Side-chain swaps in a minibinder for a LuxR family regulator

The target was a LuxR family transcriptional regulator from Nitratireductor.

Target sequence: MLERILLNVARWRETSSAEKLKVIKEASSNEEAIHLLRGLYEIKHVTVRLAAAPLGLFDIPYIRTTYAAEWIAHQLTRGYIGGDQVVVHGFTTERPFFWSDLERTRIWNLIMRDAMQRGVGPEGFSIPIHDRLGRRSLISLNTFMSPEDWKRYISTIAKELLEIAWVLHENAIRESGVEEVVRLGPREIECLQWVARGKDAGDIAEILEISEHTVRYYLKSAREKLNSRTLPHAVSKAIAYRVIR

Starting binder sequence: MSFTRLVFGSFFKIQKRALSNEAKDTSDAAAKKAEKAMEELQKELSKKDTPLTKLYKLDEKFNDALVDVYEAAE

In silico complex, binder last:
Amino acid sequence: MLERILLNVARWRETSSAEKLKVIKEASSNEEAIHLLRGLYEIKHVTVRLAAAPLGLFDIPYIRTTYAAEWIAHQLTRGYIGGDQVVVHGFTTERPFFWSDLERTRIWNLIMRDAMQRGVGPEGFSIPIHDRLGRRSLISLNTFMSPEDWKRYISTIAKELLEIAWVLHENAIRESGVEEVVRLGPREIECLQWVARGKDAGDIAEILEISEHTVRYYLKSAREKLNSRTLPHAVSKAIAYRVIR
Amino acid sequence: MSFTRLVFGSFFKIQKRALSNEAKDTSDAAAKKAEKAMEELQKELSKKDTPLTKLYKLDEKFNDALVDVYEAAE
């Protein structure tokens, strides 16, 4: 069976970008959304990674992918992530990039040889998302097209792909369970910023011309939103996620 | 510590584990070279102020040595 439903091919050609975006936004999860994205476009595989850096330790706790589980397991066993220039570059840049534009290394060539043996195309396009709260996603699109054909194709859909990438990022945030942490109010931010500068609640109350009770309320609310038991932990998270400076 | 340095540190831990597993099945020469490159990178990652350009070069050296290990195991 074709990976795409032949029944829908003609409809895809006539479907507007707004209609495709709506279909993807209405998906119940990123698991559904990435399969829809693959089906609505000429894309072999879609992978969404959401990074985290709790307490200064980088991790990728969230992955949704159309790749076979066997390929993912093989990558983990071989430790390919450290030599995977798509992942390394993708979490250290803010610009979308074609995989063909990356420097070819011996480790990358080895990874791609293994990948192609497992039905993974050698080319792709990756869109890093870096939001205002410092959270980072990487959306990677895989293809068997030549680099020239792929660049031409991506250029025709680049604008809507960026919009789709933001939808996938927001879904990843929600699915990972961090959504509540990222909605600090202006007063909560101000209070945490003063705590980071070594001020206590009494100091902050004087600075902001509000009651100490009100300051403690904002700090408690901020700690709860950051899922933190202590103010030092809340400040550390807020700095790590760039909610405060 | 920059986000880039955190990325290198995290990925290094995964690669270190993979090397330990693969070294059991490779020649002593390839495994020793990779372990030496690993130790050099680990030493610089533990410092606060190693320039990113140096970390990129050490990372490249380590990854090249890993390829030698993987190819020797074939």
């Amino acid at each position: 069976m074709l990976e795409r439903i032949l029944l829908n091919v003609a409809r895809w050609r006539e479907t507007s970008s707004a209609e495709k975006l709506k279909v993807i936004k209405e998906a119940s999860s990123n698991e559904e959304a990435i399969h829809l994205l693959r089906g609505l476009y000429e894309i072999k595989h879609v992978t969404v990674r959401l990074a985290a850096a709790p307490l200064g330790l980088f991790d990728i706790p969230y992955i949704r992918t159309t790749y076979a589980a066997e390929w993912i397991a093989h990558q983990l066993t071989r430790g390919y992530i450290g030599g995977d220039q798509v992942v390394v570059h993708g979490f250290t840049t803010e610009r979308p990039f074609f995989w063909s534009d990356l420097e070819r290394t011996r480790i990358w060539n080895l990874i791609m040889r293994d990948a192609m043996q497992r039905g993974v195309g050698p080319e792709g396009f990756s869109i890093p998302i870096h939001d205002r709260l410092g959270r980072r996603s990487l959306i990677s699109l895989n293809t068997f097209m030549s680099p020239e054909d792929w660049k031409r194709y991506i250029s025709t859909i680049a604008k809507e792909l960026l919009e789709i990438a933001w939808v996938l990022h927001e879904n990843a945030i929600r699915e990972s369970g961090v959504e509540e942490v990222v909605r600090l109010g202006p007063r909560e931010i101000e209070c945490l910023q003063w705590v980071a500068r070594g001020k206590d609640a009494g100091d902050i109350a004087e600075i902001l011309e509000i009651s100490e009770h009100t300051v403690r309320y904002y700090l408690k609310s901020a700690r709860e939103k950051l899922n933190s038991r202590t103010l030092p932990h809340a400040v550390s998270k807020a700095i790590a996620y760039r909610v405060i400076r | 510590m920059s986000f880039t340095r955190l990325v290198f540190g995290s990925f290094f831990k995964i690669q270190k584990r993979a090397l330990s597993n693969e070294a059991k099945d490779t020649s002593d020469a390839a495994a020793k070279k990779a372990e030496k490159a690993m130790e050099e990178l680990q030493k610089e990652l533990s410092k606060k102020d190693t320039p990113l350009t140096k970390l990129y070069k050490l990372d490249e050296k380590f990854n090249d040595a890993l390829v030698d290990v993987y190819e020797a195991a074939e």

All structures and binding effects described here were predicted, not measured.

The first mutant combined Phe11Trp, Asp64Leu and Glu71Asp in the binder, and in silico its affinity fell far below that of the starting design, which remained the parent sequence. Phe11, on helix 1, had nestled among the target's Phe58, Ile60, Ile81, Gly82, Val87 and Val88, while Asp64 and Glu71, on helix 3, engaged target Arg106. Tryptophan may have been too bulky, but no reliable bound structure emerged to show it.

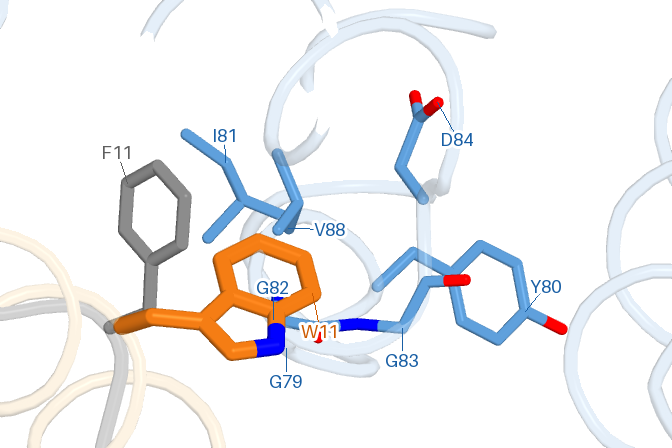
Phe11Trp overlaid on the parent pose near target Ile81, Gly82 and Val88, with the old side chain gray, the new one orange and target residues blue. Throughout, dashed lines are the polar contacts of just the one model drawn; only those that persist from model to model count as bonds in the text.

The predicted verdict on Phe3His, Ile14Asp and Asp64Asn was greatly reduced binding. On helix 1, Phe3 had rested against the target's Phe58, Phe91 and Arg136, and Ile14 against its Ile81. The mutant could not be placed with confidence, plausibly because polar groups suited these largely nonpolar sites poorly.

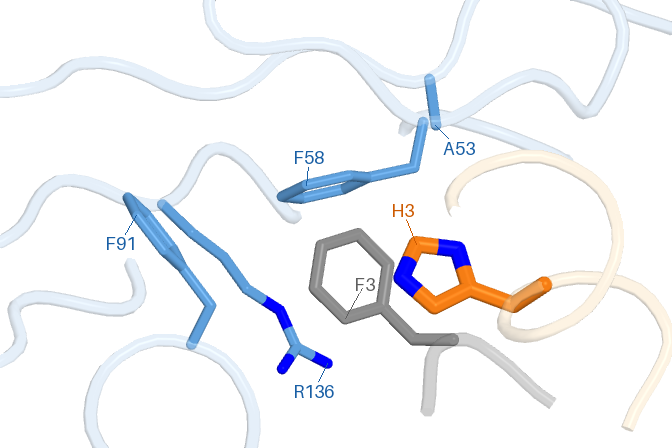
Phe3His overlaid on the parent pose near target Phe58, Phe91 and Arg136.

For Phe3Trp, Phe11His and Tyr70Phe, computed affinity declined steeply. Besides altering two nonpolar contact residues, the swaps removed the Tyr70 hydroxyl, the likely donor in a hydrogen bond from helix 3 to the backbone of target Arg78. With no dependable pose, their effects could not be separated.

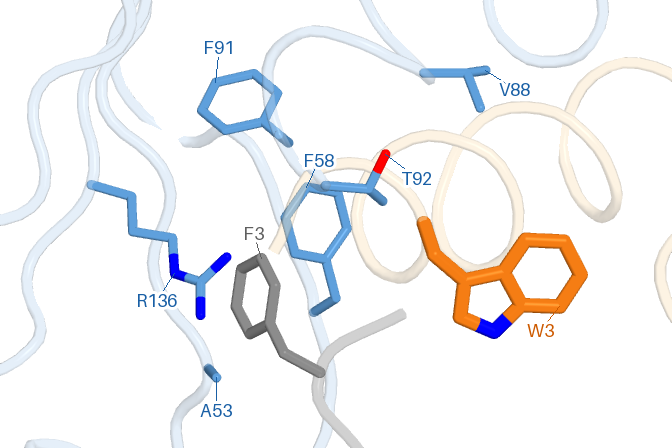
Phe3Trp overlaid on the parent pose near target Ala53, Phe58 and Phe91.

In silico, the Phe11Met, Ile14Val and Val67Tyr mutant lost much of the parent sequence's affinity. Helix 1 gave up some bulk facing target Ile81, while a large ring replaced the helix 3 valine that had met target Arg106 and Ile107. Either could have spoiled the fit, but the new arrangement was uncertain.

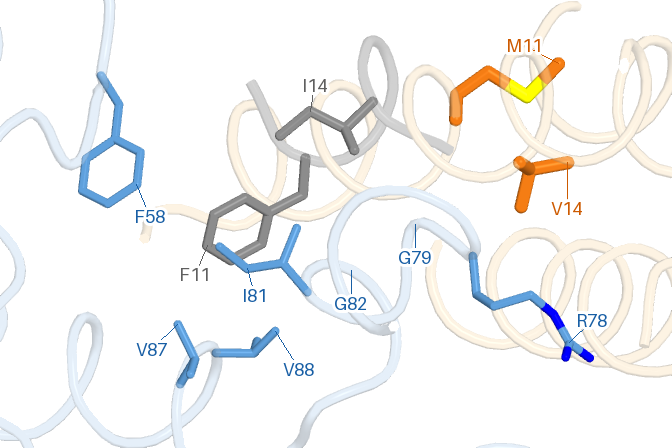
Phe11Met and Ile14Val overlaid on the parent pose near target Phe58, Ile81 and Val88.

The modelled verdict on Leu6Arg with Val7Phe was much weaker binding. These helix 1 neighbours had lain against the target's Gly56 and Phe58, respectively. No convincing complex formed in the model, leaving both the added charge and crowding by the ring as possible causes.

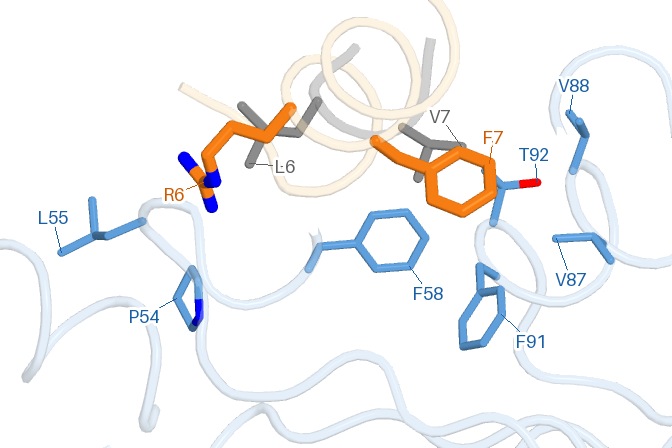
Val7Phe and Leu6Arg near target Leu55, Phe58 and Val88.

With Thr4Asn and Ala18Thr, predicted affinity dropped sharply. On helix 1, Thr4 had touched target Thr92, and Ala18 target Arg78. A lost methyl group or a new branch might have disturbed these contacts, though there was no trustworthy pose to check.

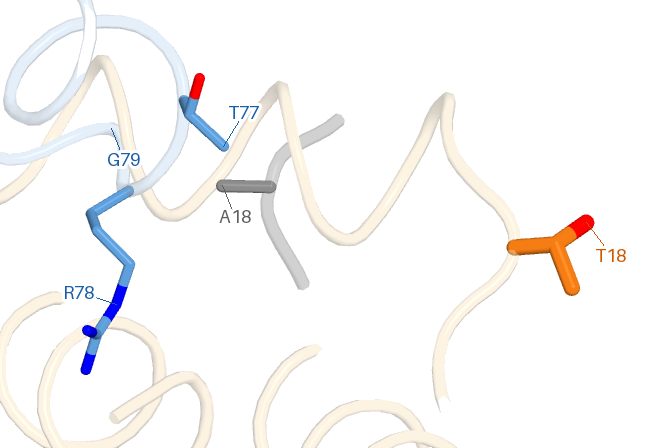
Ala18Thr overlaid on the parent pose near target Thr77, Arg78 and Gly79.

In silico, the Arg5His and Ser10Tyr mutant improved in affinity, and it became the parent sequence. Ser10, on helix 1, had touched target Phe58 and hydrogen-bonded to its backbone. Tyrosine gave up that bond but spread across the target's loop residues Phe58, Asp59 and Ile60. Meanwhile Phe3 lost contact with target Phe91, and Phe11 with target Phe58. Position 5 made no lasting contact before or after, so the broader packing of tyrosine was the likelier, though unproven, cause.

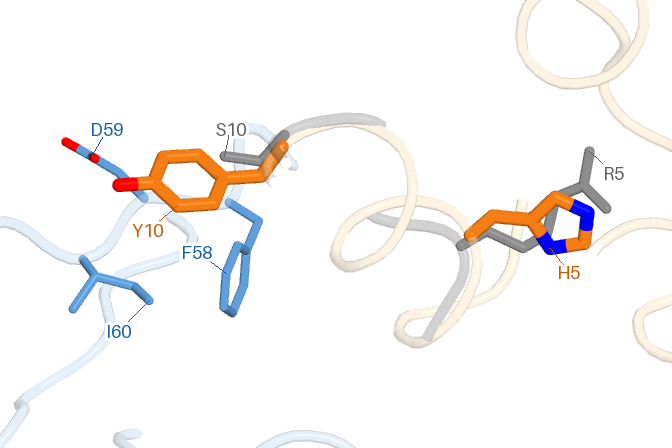
Ser10Tyr and Arg5His with target Phe58, Asp59 and Ile60.

The predicted verdict on Glu22Phe was improved binding, and the swap was carried forward. The glutamate on helix 1 had only grazed target Arg78, whereas phenylalanine lay against both Thr77 and Arg78. Binder Phe3 also picked up target Ala53. The gain from this lone swap suggested that the ring exploited the packing surface an arginine offers despite its charge.

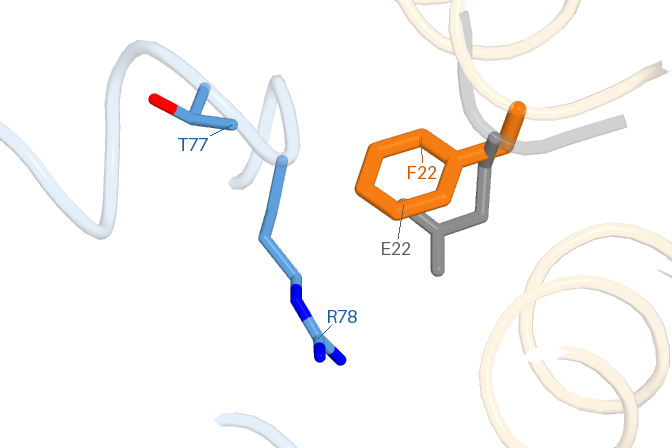
Glu22Phe beside target Thr77 and Arg78.

For Val7Ile with Tyr70Ala, computed affinity fell far below that of the parent sequence. Val7 had contacted the target's Phe58 and Thr92, and Tyr70 its Ile107, Leu110 and Arg78 backbone. Alanine could supply neither the ring nor its hydrogen bond, a plausible cost, although the mutant's placement was unresolved.

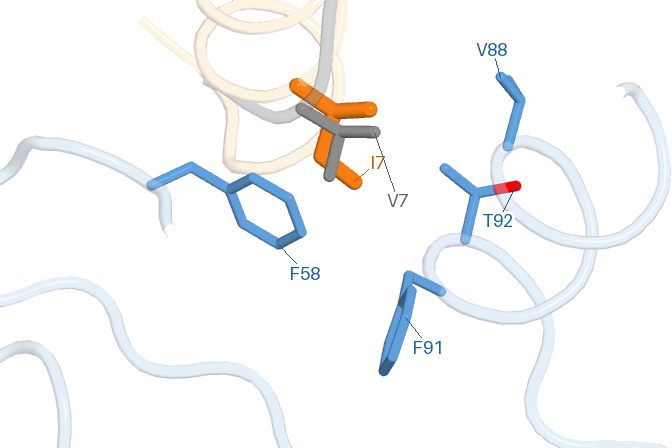
Val7Ile near target Phe58, Val88 and Thr92.

In silico, the Phe11His and Asp68Thr mutant bound far more weakly. The swaps put a polar ring where Phe11 had met the target's hydrophobic patch around Ile81, and removed a helix 3 carboxylate that had paired with target Arg106. Either might explain why no firm pose was found.

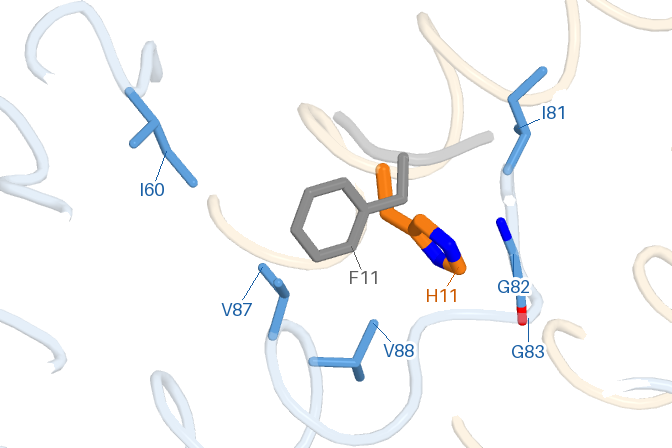
Phe11His near target Ile60, Ile81 and Val88.

The computed verdict on Tyr56Trp with Asp64Glu, both on helix 3, was reduced binding. Tyr56 had brushed target Thr92, while tryptophan settled on target Val88. Glu64 exchanged a backbone hydrogen bond with target Arg106 for packing and a salt bridge. These seemingly favorable contacts did not explain the decline.

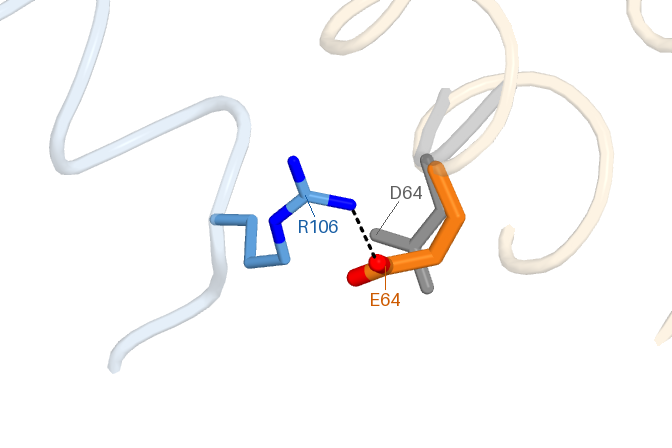
Asp64Glu beside target Arg106.

With Phe11Ala, Lys33Asn and Asp59Asn, predicted affinity rose, and all three entered the parent sequence. Ala11 kept only target Ile81 from the ring's broad footprint. Asn59, on helix 3, hydrogen-bonded to the backbone of target Gly82, where aspartate had made no stable contact, and position 33 on helix 2 stayed out of the interface. Leu6, Tyr10 and Ala18 gained contacts with the target's Phe58, Ile81 and Arg78, respectively, while Ile14 and Tyr70 lost its Gly79 and Leu110. Removing the ring may have let helix 1 settle closer, but the new hydrogen bond could equally have mattered.

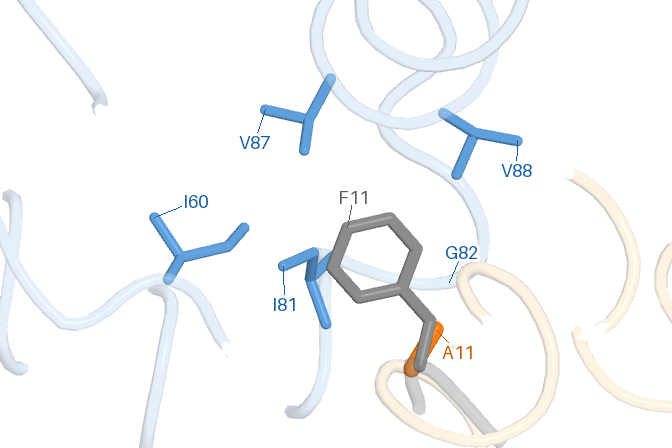
Phe11Ala near target Ile81, Gly82 and Val88.

In silico, the Thr4Tyr, Ile14Val and Asp68Gln mutant's affinity declined heavily. Tyr4 still met target Thr92, and Val14 reached target Leu76 as well as Ile81, but Gln68 scarcely touched target Arg106, its salt bridge gone. Asp64 also lost its backbone bond to that arginine, and Val67 lost target Leu110. Tyr10 traded target Ile60 for Pro61, and Phe3 gained target Ala51. A loosening of helix 3 was one reasonable reading.

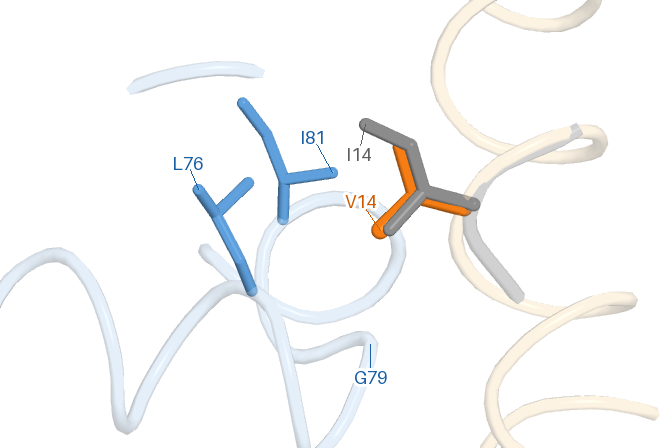
Ile14Val near target Leu76, Gly79 and Ile81, with the parent binder overlaid on the new pose.

The predicted verdict on Ile14Gln with Leu55Ile was essentially unchanged binding, and the parent sequence stood. Glutamine kept target Ile81 and added Leu76, presumably through its methylene groups, and Val7 gained target Val88. Position 55, on helix 3, had no steady partner in either form.

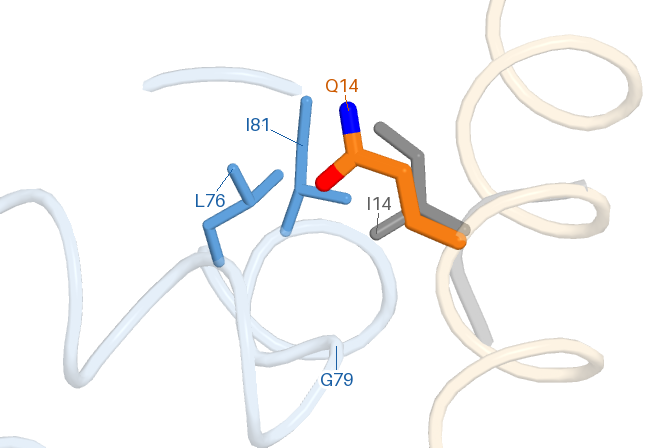
Ile14Gln near target Leu76, Gly79 and Ile81.

For Ala11Thr, computed affinity hardly departed from that of the parent sequence, and alanine was retained. Threonine touched target Gly82 in addition to Ile81, so the site appeared to tolerate a small branched residue without rewarding it.

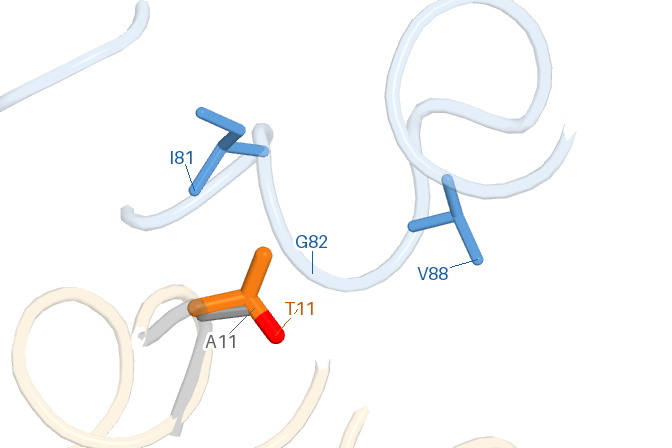
Ala11Thr near target Ile81, Gly82 and Val88.

In silico, the Val7Phe, Ile14Gln and Ala65Gly mutant gained affinity and became the parent sequence. Val7 had touched only target Phe58, whereas Phe7 also reached Ile81, Val87 and Val88, the target patch once covered by Phe11. Gln14 again added target Leu76, position 65 on helix 3 remained unengaged, and Asp64 lost its backbone bond to target Arg106. Val7Phe had fared badly alongside Leu6Arg while Phe11 was present, so the two rings may have competed for one space, although no mutant tested this alone.

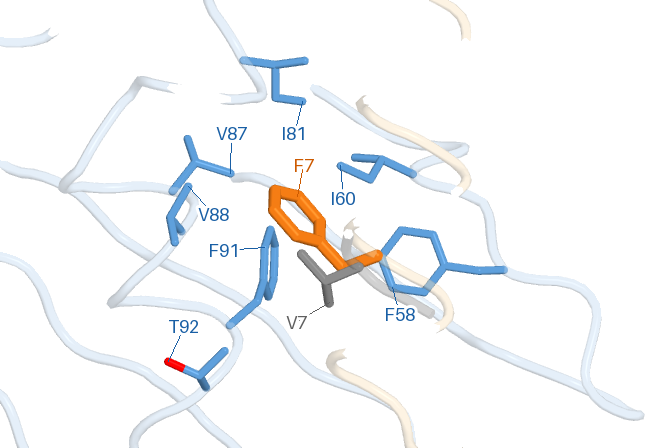
Val7Phe among target Phe58, Ile81, Val87 and Val88.

The modelled verdict on Asp64Lys was a severe loss of binding. Asp64 had by then only skimmed target Arg106, yet the mutant had no credible pose. Lysine probably brought repulsion to an arginine otherwise met by the binder's acidic side chains.

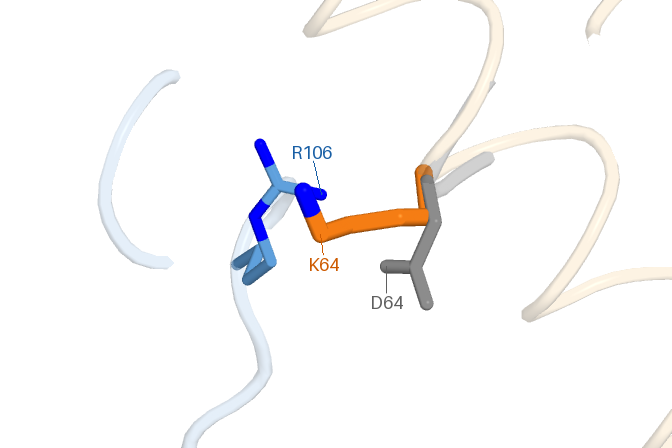
Asp64Lys overlaid on the parent pose beside target Arg106.

With Phe7Ile, Tyr10Arg and Asn63Ser, predicted affinity fell far short of the parent sequence's. Both rings had covered target Phe58 and Ile81, and Asn63, on helix 3, had hydrogen-bonded to the target's Gly82 backbone and touched its Ile107. Disturbing all of these at once probably cost too much, though the new contacts could not be established.

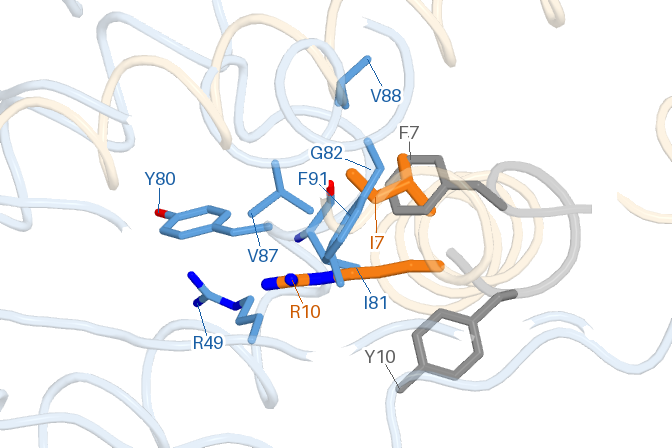
Phe7Ile and Tyr10Arg overlaid on the parent pose near target Ile81, Val87 and Val88.

The best design carried Arg5His, Val7Phe, Ser10Tyr, Phe11Ala, Ile14Gln, Glu22Phe, Lys33Asn, Asp59Asn and Ala65Gly. It had a confidently modelled interface and was predicted to bind far better than the starting design.

Final binder sequence: MSFTHLFFGYAFKQQKRALSNFAKDTSDAAAKNAEKAMEELQKELSKKDTPLTKLYKLNEKFNDGLVDVYEAAE

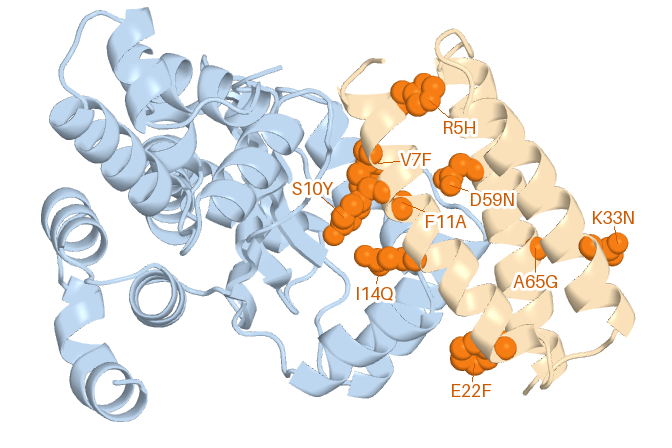
The final complex, with the target pale blue, the binder pale orange and side chains that differ from the start as orange spheres.

The predictions favored an aromatic face on binder helix 1: Phe3 against the target's Ala51, Ala53, Phe58 and Arg136, Phe7 on its patch of Phe58, Ile81, Val87 and Val88, Tyr10 along its loop from Phe58 to Ile60, and Phe22 on its Thr77 and Arg78. Only Phe22 showed its benefit in isolation. Position 11 did well with a small residue, and position 14 accepted isoleucine or glutamine.

On helix 3, they favored Asn59 and Asn63 for hydrogen bonds to the target's Gly82 backbone, Val67 against its Ile107 and Leu110, Tyr70 at its Arg78 backbone, and acidic Asp68 and Glu71 around its Arg106. The clearest thing to avoid was a positive charge at binder position 64. Mutants with combined swaps also argued, less directly, against removing the Asp68 charge, stripping the rings at positions 7, 10 or 70, and placing large rings at both 7 and 11.